The target was the UPF0225 protein CYQ88_06600 from Piscirickettsiaceae.

Target sequence: MSKLCPCGSKKTYSNCCEPFHLGQATAQTAEALMRSRYSAYVLENETYLLKTWAKTTRPGQIPFEKGLVWTKLRVIKTQKGQATDTEGKVWFKAYYQQADQKGVMSEKSFFIRDEQSQWVYVNGEVR

Starting minibinder sequence: DLAERLHRRVRRQYERVMKQSNIAQKRALVLIFLRFEGRQRQILREAAEAADAGSERSRREADRRLREAAREFERRMEELLRRFQQ

All structures and mutation effects described here were computed predictions, not measurements.

## Mutant 1: position 84

The predicted binding verdict for histidine in place of the binder's Phe84 was steady. Phenylalanine, on the third helix, had rested against the target's Pro63. The more polar ring kept that contact and also reached Gln61, to no clear benefit, so the starting design remained the incumbent, or best so far.

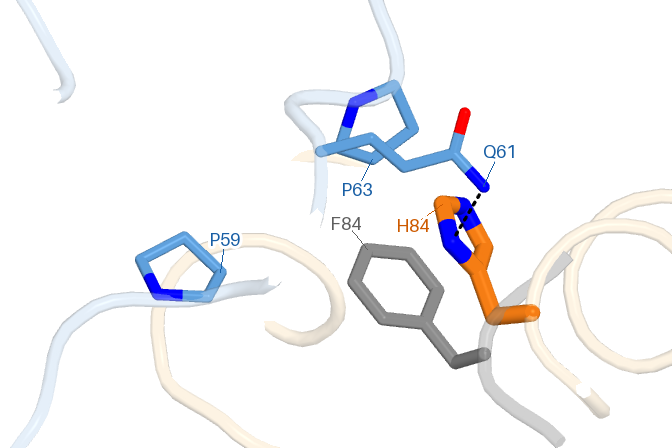
Histidine (orange) in place of Phe84 (gray), with target Pro59, Gln61 and Pro63 (blue). Each close-up shows one of several predicted models, with close polar atoms joined by dashes; the description keeps to bonds found in a majority of the models.

## Mutant 2: position 27

Here glutamine in place of Arg27 sharply lowered predicted binding. From the second helix, arginine had formed a salt bridge with target Glu107 and hydrogen bonds with Tyr41 and Tyr121. The mutant could not be placed reliably, perhaps because glutamine lacks both the charge and the reach.

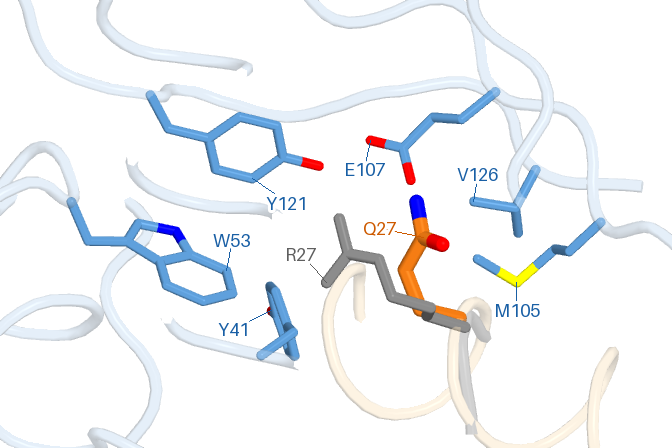
Glutamine in place of Arg27, overlaid on the earlier pose, with target Tyr41, Glu107 and Tyr121.

## Mutant 3: positions 38 and 83

Leucine in place of Gly38 and serine in place of Arg83 were modeled together, and they appeared to impair binding. Leucine leaned on target Gln101, which glycine had only grazed. Serine kept a backbone hydrogen bond to target Gln61 but lost arginine's contact with Pro63. Either mutation could have been responsible.

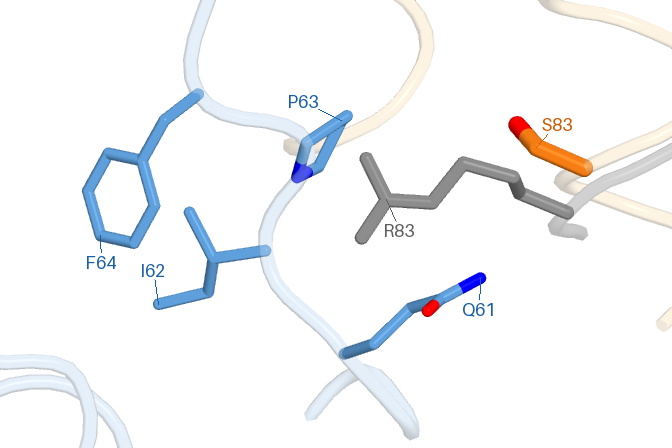
Serine in place of Arg83, with target Gln61 and Pro63.

## Mutant 4: position 39

For lysine in place of Arg39, predicted binding held. The charge was preserved, while a backbone hydrogen bond to target Gln101 faded to a glancing contact. The incumbent stayed.

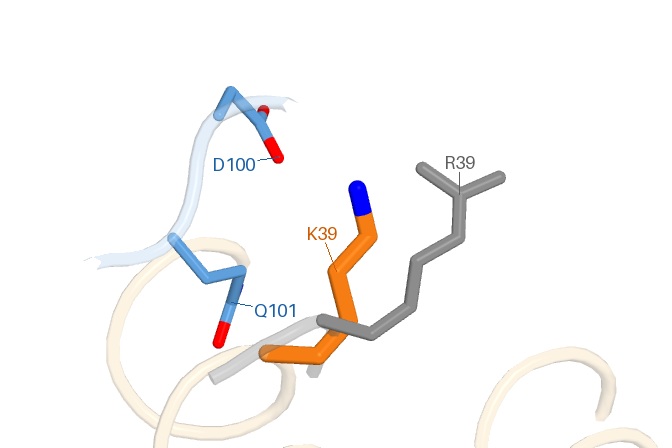
Lysine in place of Arg39, with target Asp100 and Gln101.

## Mutant 5: position 35

Taken alone, phenylalanine in place of Arg35 was predicted to tighten binding. Arginine had lain against target Gln98, and the ring covered both Gln98 and Gln101, suggesting that a flat face suited these amide side chains. A few contacts shifted elsewhere too. This mutant became the incumbent.

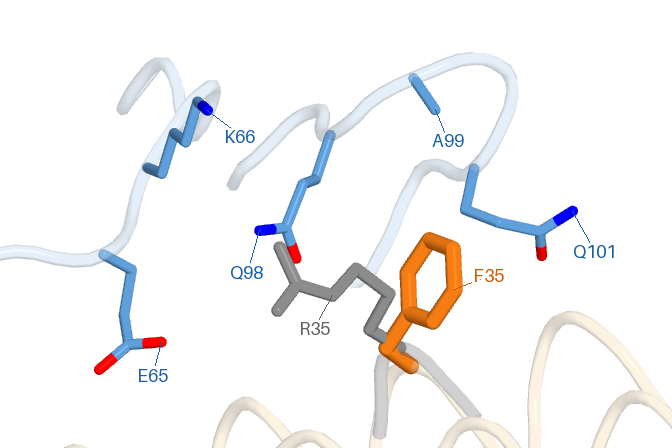
Phenylalanine in place of Arg35, with target Gln98, Ala99 and Gln101.

## Mutant 6: position 39

With lysine in place of Arg39, now alongside Phe35, modeled binding came out stronger than the incumbent's. This time lysine kept the backbone hydrogen bond to target Gln101 and added a salt bridge to Asp100. The ring one helical turn away had apparently changed what the same mutation could do. Lys39 was carried forward.

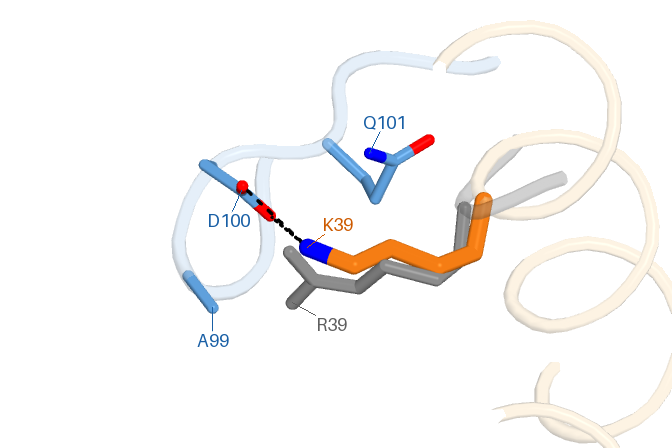
Lysine in place of Arg39, with target Ala99, Asp100 and Gln101.

## Mutant 7: position 27

The computed verdict on lysine in place of Arg27 was unchanged binding. Lysine preserved the bonds to target Glu107, Tyr41 and Tyr121, though it sat near the target's similarly charged Arg37. A long, positive side chain seemed to be what mattered. The incumbent kept its arginine.

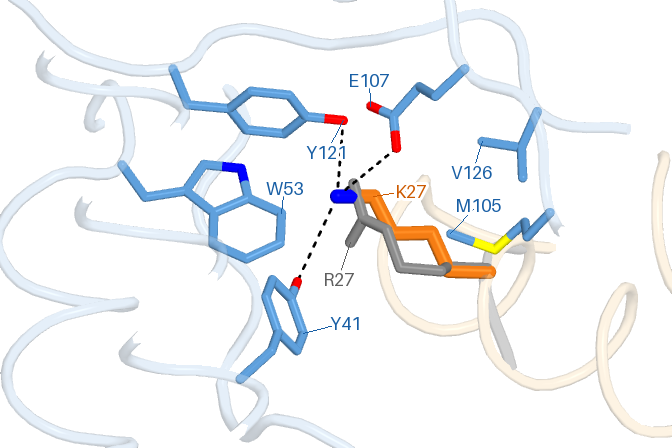
Lysine in place of Arg27, with target Tyr41, Glu107 and Tyr121.

## Mutant 8: position 34

Here lysine in place of Leu34 kept predicted binding steady. It traded nonpolar contact with target Tyr96 and Met105 for a hydrogen bond to the backbone of Val104, while the binder's Lys39 lost its salt bridge and hydrogen bond. Gains and losses may have canceled, and Leu34 stayed.

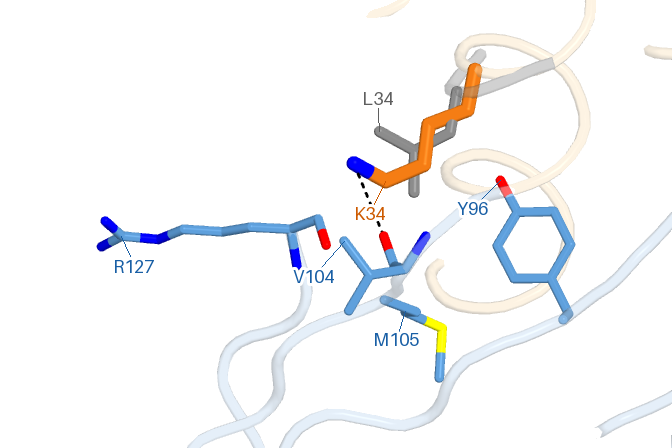
Lysine in place of Leu34, with target Tyr96, Val104 and Met105.

## Mutant 9: position 76

When tryptophan in place of Arg76 was modeled, it appeared to impair binding severely. Arginine had paired with target Glu65 and hydrogen-bonded to Gln98. No dependable pose emerged for the mutant, which could reflect the missing salt bridge, the added bulk or both.

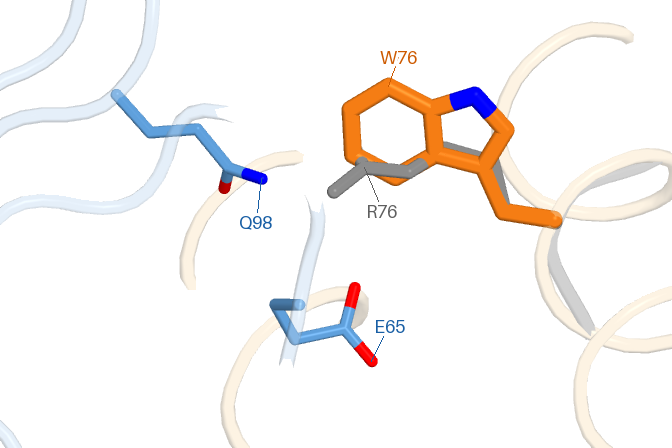
Tryptophan in place of Arg76, overlaid on the earlier pose, with target Glu65 and Gln98.

## Mutant 10: positions 27 and 84

For leucine in place of Arg27 plus tryptophan in place of Phe84, predicted binding worsened greatly, and the binder's placement became uncertain. Leucine cannot pair with target Glu107, making it the likelier cause given the earlier glutamine result. However, the larger ring near target Gln61 and Pro63 was not tested separately.

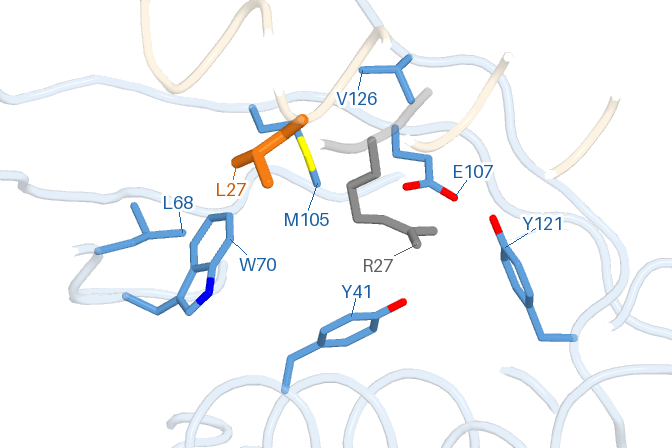
Leucine in place of Arg27, with target Tyr41, Glu107 and Tyr121.

## Mutant 11: position 42

On its own, serine in place of Gln42 gave a mutant expected to bind about as tightly as the incumbent. Its small hydroxyl-bearing side chain still allowed a hydrogen bond to target Gln101, which may explain the tolerance. Gln42 was retained.

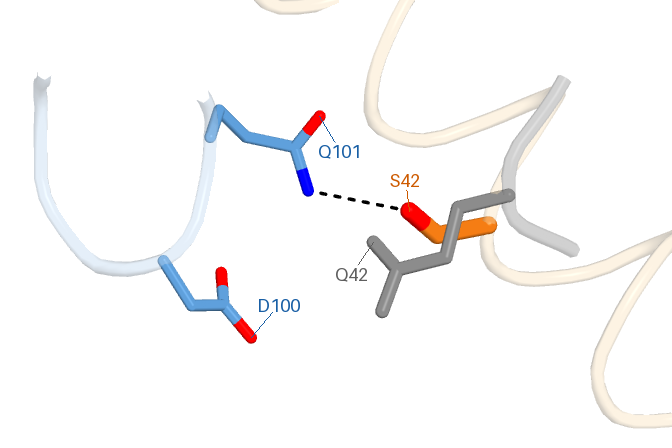
Serine in place of Gln42, with target Asp100 and Gln101.

## Mutant 12: position 32

With tyrosine in place of Ile32, computed binding came out weaker. Isoleucine had nestled against target Glu65, whereas tyrosine found no consistent partner and the binder sat differently. The larger ring may not have fitted the original arrangement.

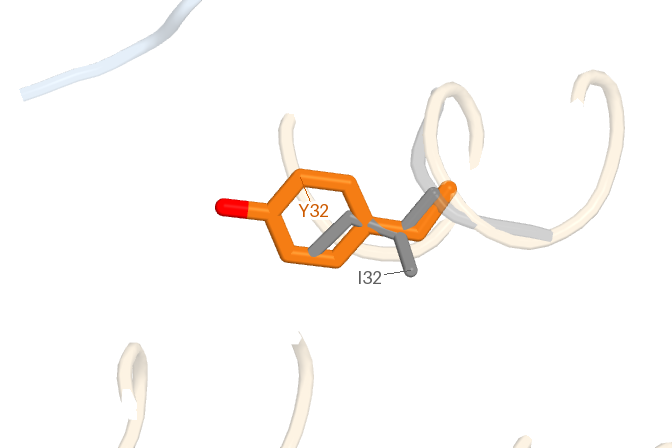
Tyrosine in place of Ile32, with the old binder overlaid on the new pose.

## Mutant 13: position 30

The verdict for leucine in place of Val30 was steady predicted binding. The longer side chain still touched target Val126 and Arg127 and added Met105, but the binder's Leu34 lost its own contact with that methionine. Packing seemed to be redistributed more than improved, and Val30 stayed.

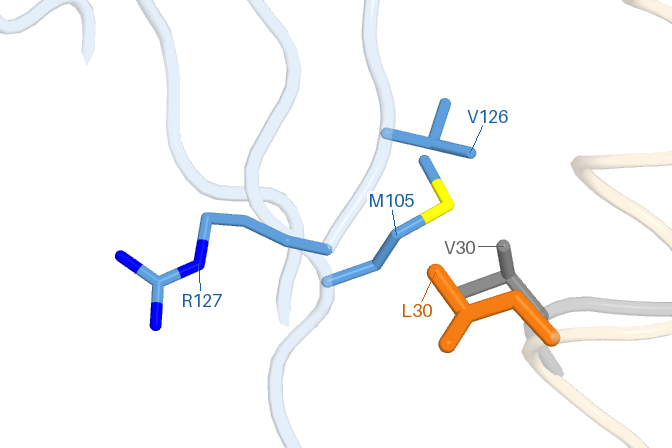
Leucine in place of Val30, with target Met105, Val126 and Arg127.

## Mutant 14: position 84

Here leucine in place of Phe84 left modeled binding level. It met target Gln61 and Pro63 just as phenylalanine had, suggesting that this spot did not need an aromatic ring. The incumbent stood.

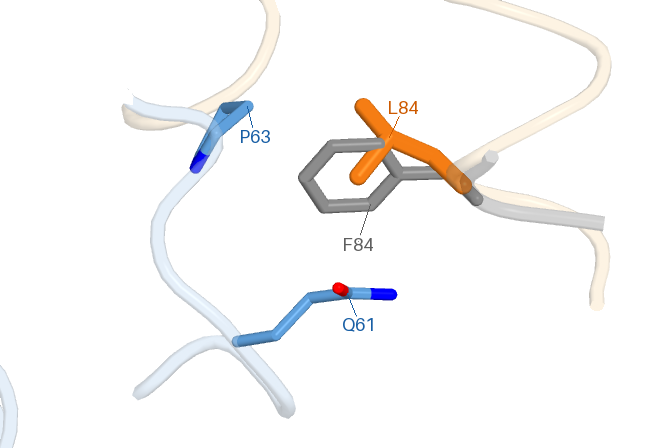
Leucine in place of Phe84, with target Gln61 and Pro63.

## Mutant 15: positions 31 and 83

Modeled in this case were lysine in place of Leu31 and tyrosine in place of Arg83, which appeared to weaken binding drastically. Leu31 had sat among the target's Leu68, Trp70, Tyr96 and Met105, while Arg83 made a backbone hydrogen bond to target Gln61. The mutant had no trustworthy pose. Burying a charge in that hydrophobic pocket was a plausible cause, though the tyrosine may have contributed.

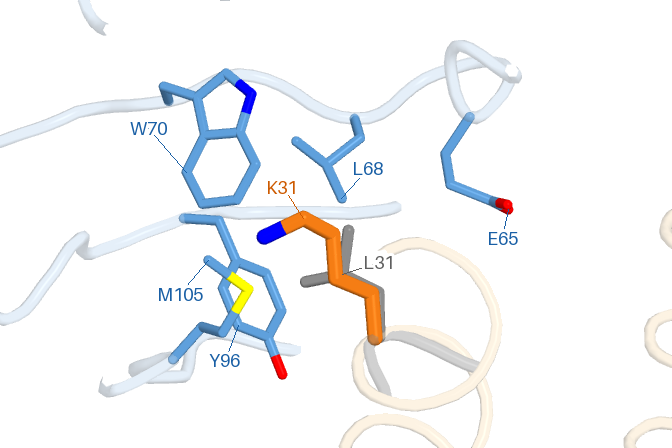
Lysine in place of Leu31, overlaid on the earlier pose, with target Leu68, Trp70, Tyr96 and Met105.

## Mutant 16: positions 18 and 23

For phenylalanine in place of Met18 together with glutamine in place of Ile23, predicted binding improved. From the first helix, phenylalanine reached target Val126, where methionine had made no lasting contact. Glutamine kept isoleucine's packing against target Trp53, Tyr121, Asn123 and Gly124, and added hydrogen bonds to Tyr121 and the Gly124 backbone. The credit could not be divided, and both entered the incumbent.

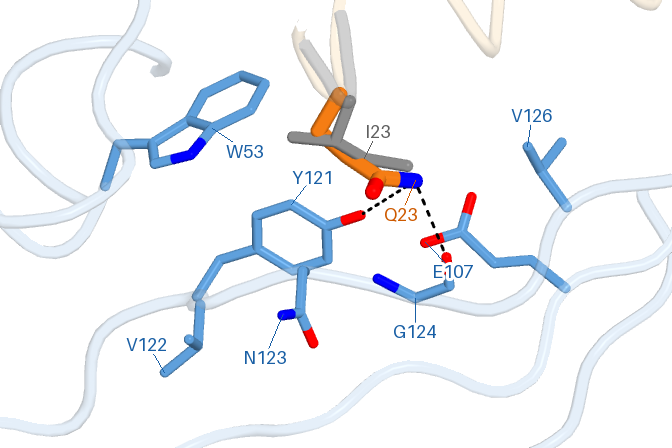
Glutamine in place of Ile23, with target Trp53, Tyr121, Asn123 and Gly124.

## Mutant 17: position 34

Added alone to the new incumbent, lysine in place of Leu34 was predicted to leave binding about as tight. It again exchanged contact with target Tyr96 for a hydrogen bond to the Val104 backbone. The binder's Lys39 and Gln42 lost polar contacts while Phe35 gained one, and the mutation was not kept.

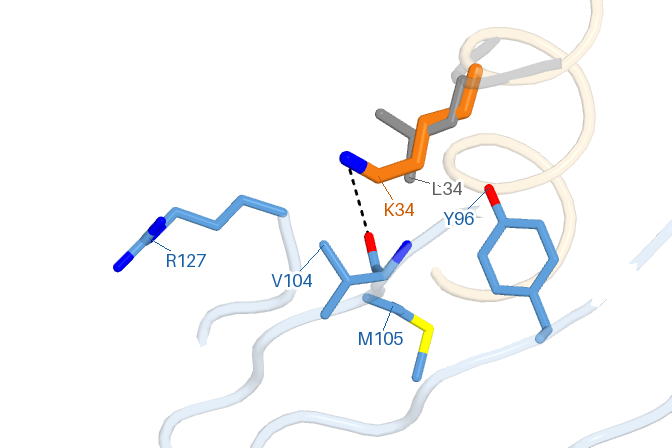
Lysine in place of Leu34, with target Tyr96, Val104 and Met105.

## The final design and what the target favored

The best design was mutant 16, which carried Phe18, Gln23, Phe35 and Lys39 and was predicted to bind far better than the start.

Final sequence: DLAERLHRRVRRQYERVFKQSNQAQKRALVLIFLFFEGKQRQILREAAEAADAGSERSRREADRRLREAAREFERRMEELLRRFQQ

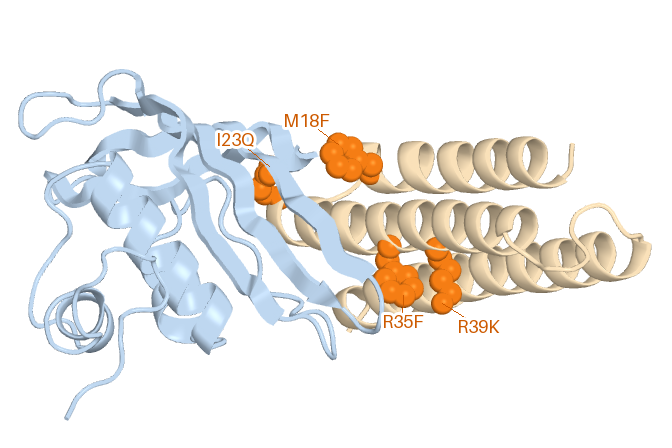
The final complex, with the target pale blue, the binder pale orange and the mutated side chains as orange spheres.

The binder's second helix carried most of the interface. There the predictions favored arginine or lysine at position 27, near target Glu107, Tyr41 and Tyr121, although only Arg27's packing was evident in the final model. They also favored leucine at 31 in the hydrophobic pocket, phenylalanine at 35 against target Gln98 and Gln101 and, with that ring present, lysine at 39 beside target Asp100. A hydrogen-bonding glutamine at 23 and phenylalanine at 18 helped as a pair, and arginine at 76 suited target Glu65.

Binder positions 30, 34, 42 and 84 tolerated the single mutations tried. The predictions argued against neutral residues at 27, tryptophan at 76 and tyrosine at 32. Less certainly, because the evidence came from double mutants, they also disfavored a charge at 31, leucine at 38 and replacing the arginine at 83.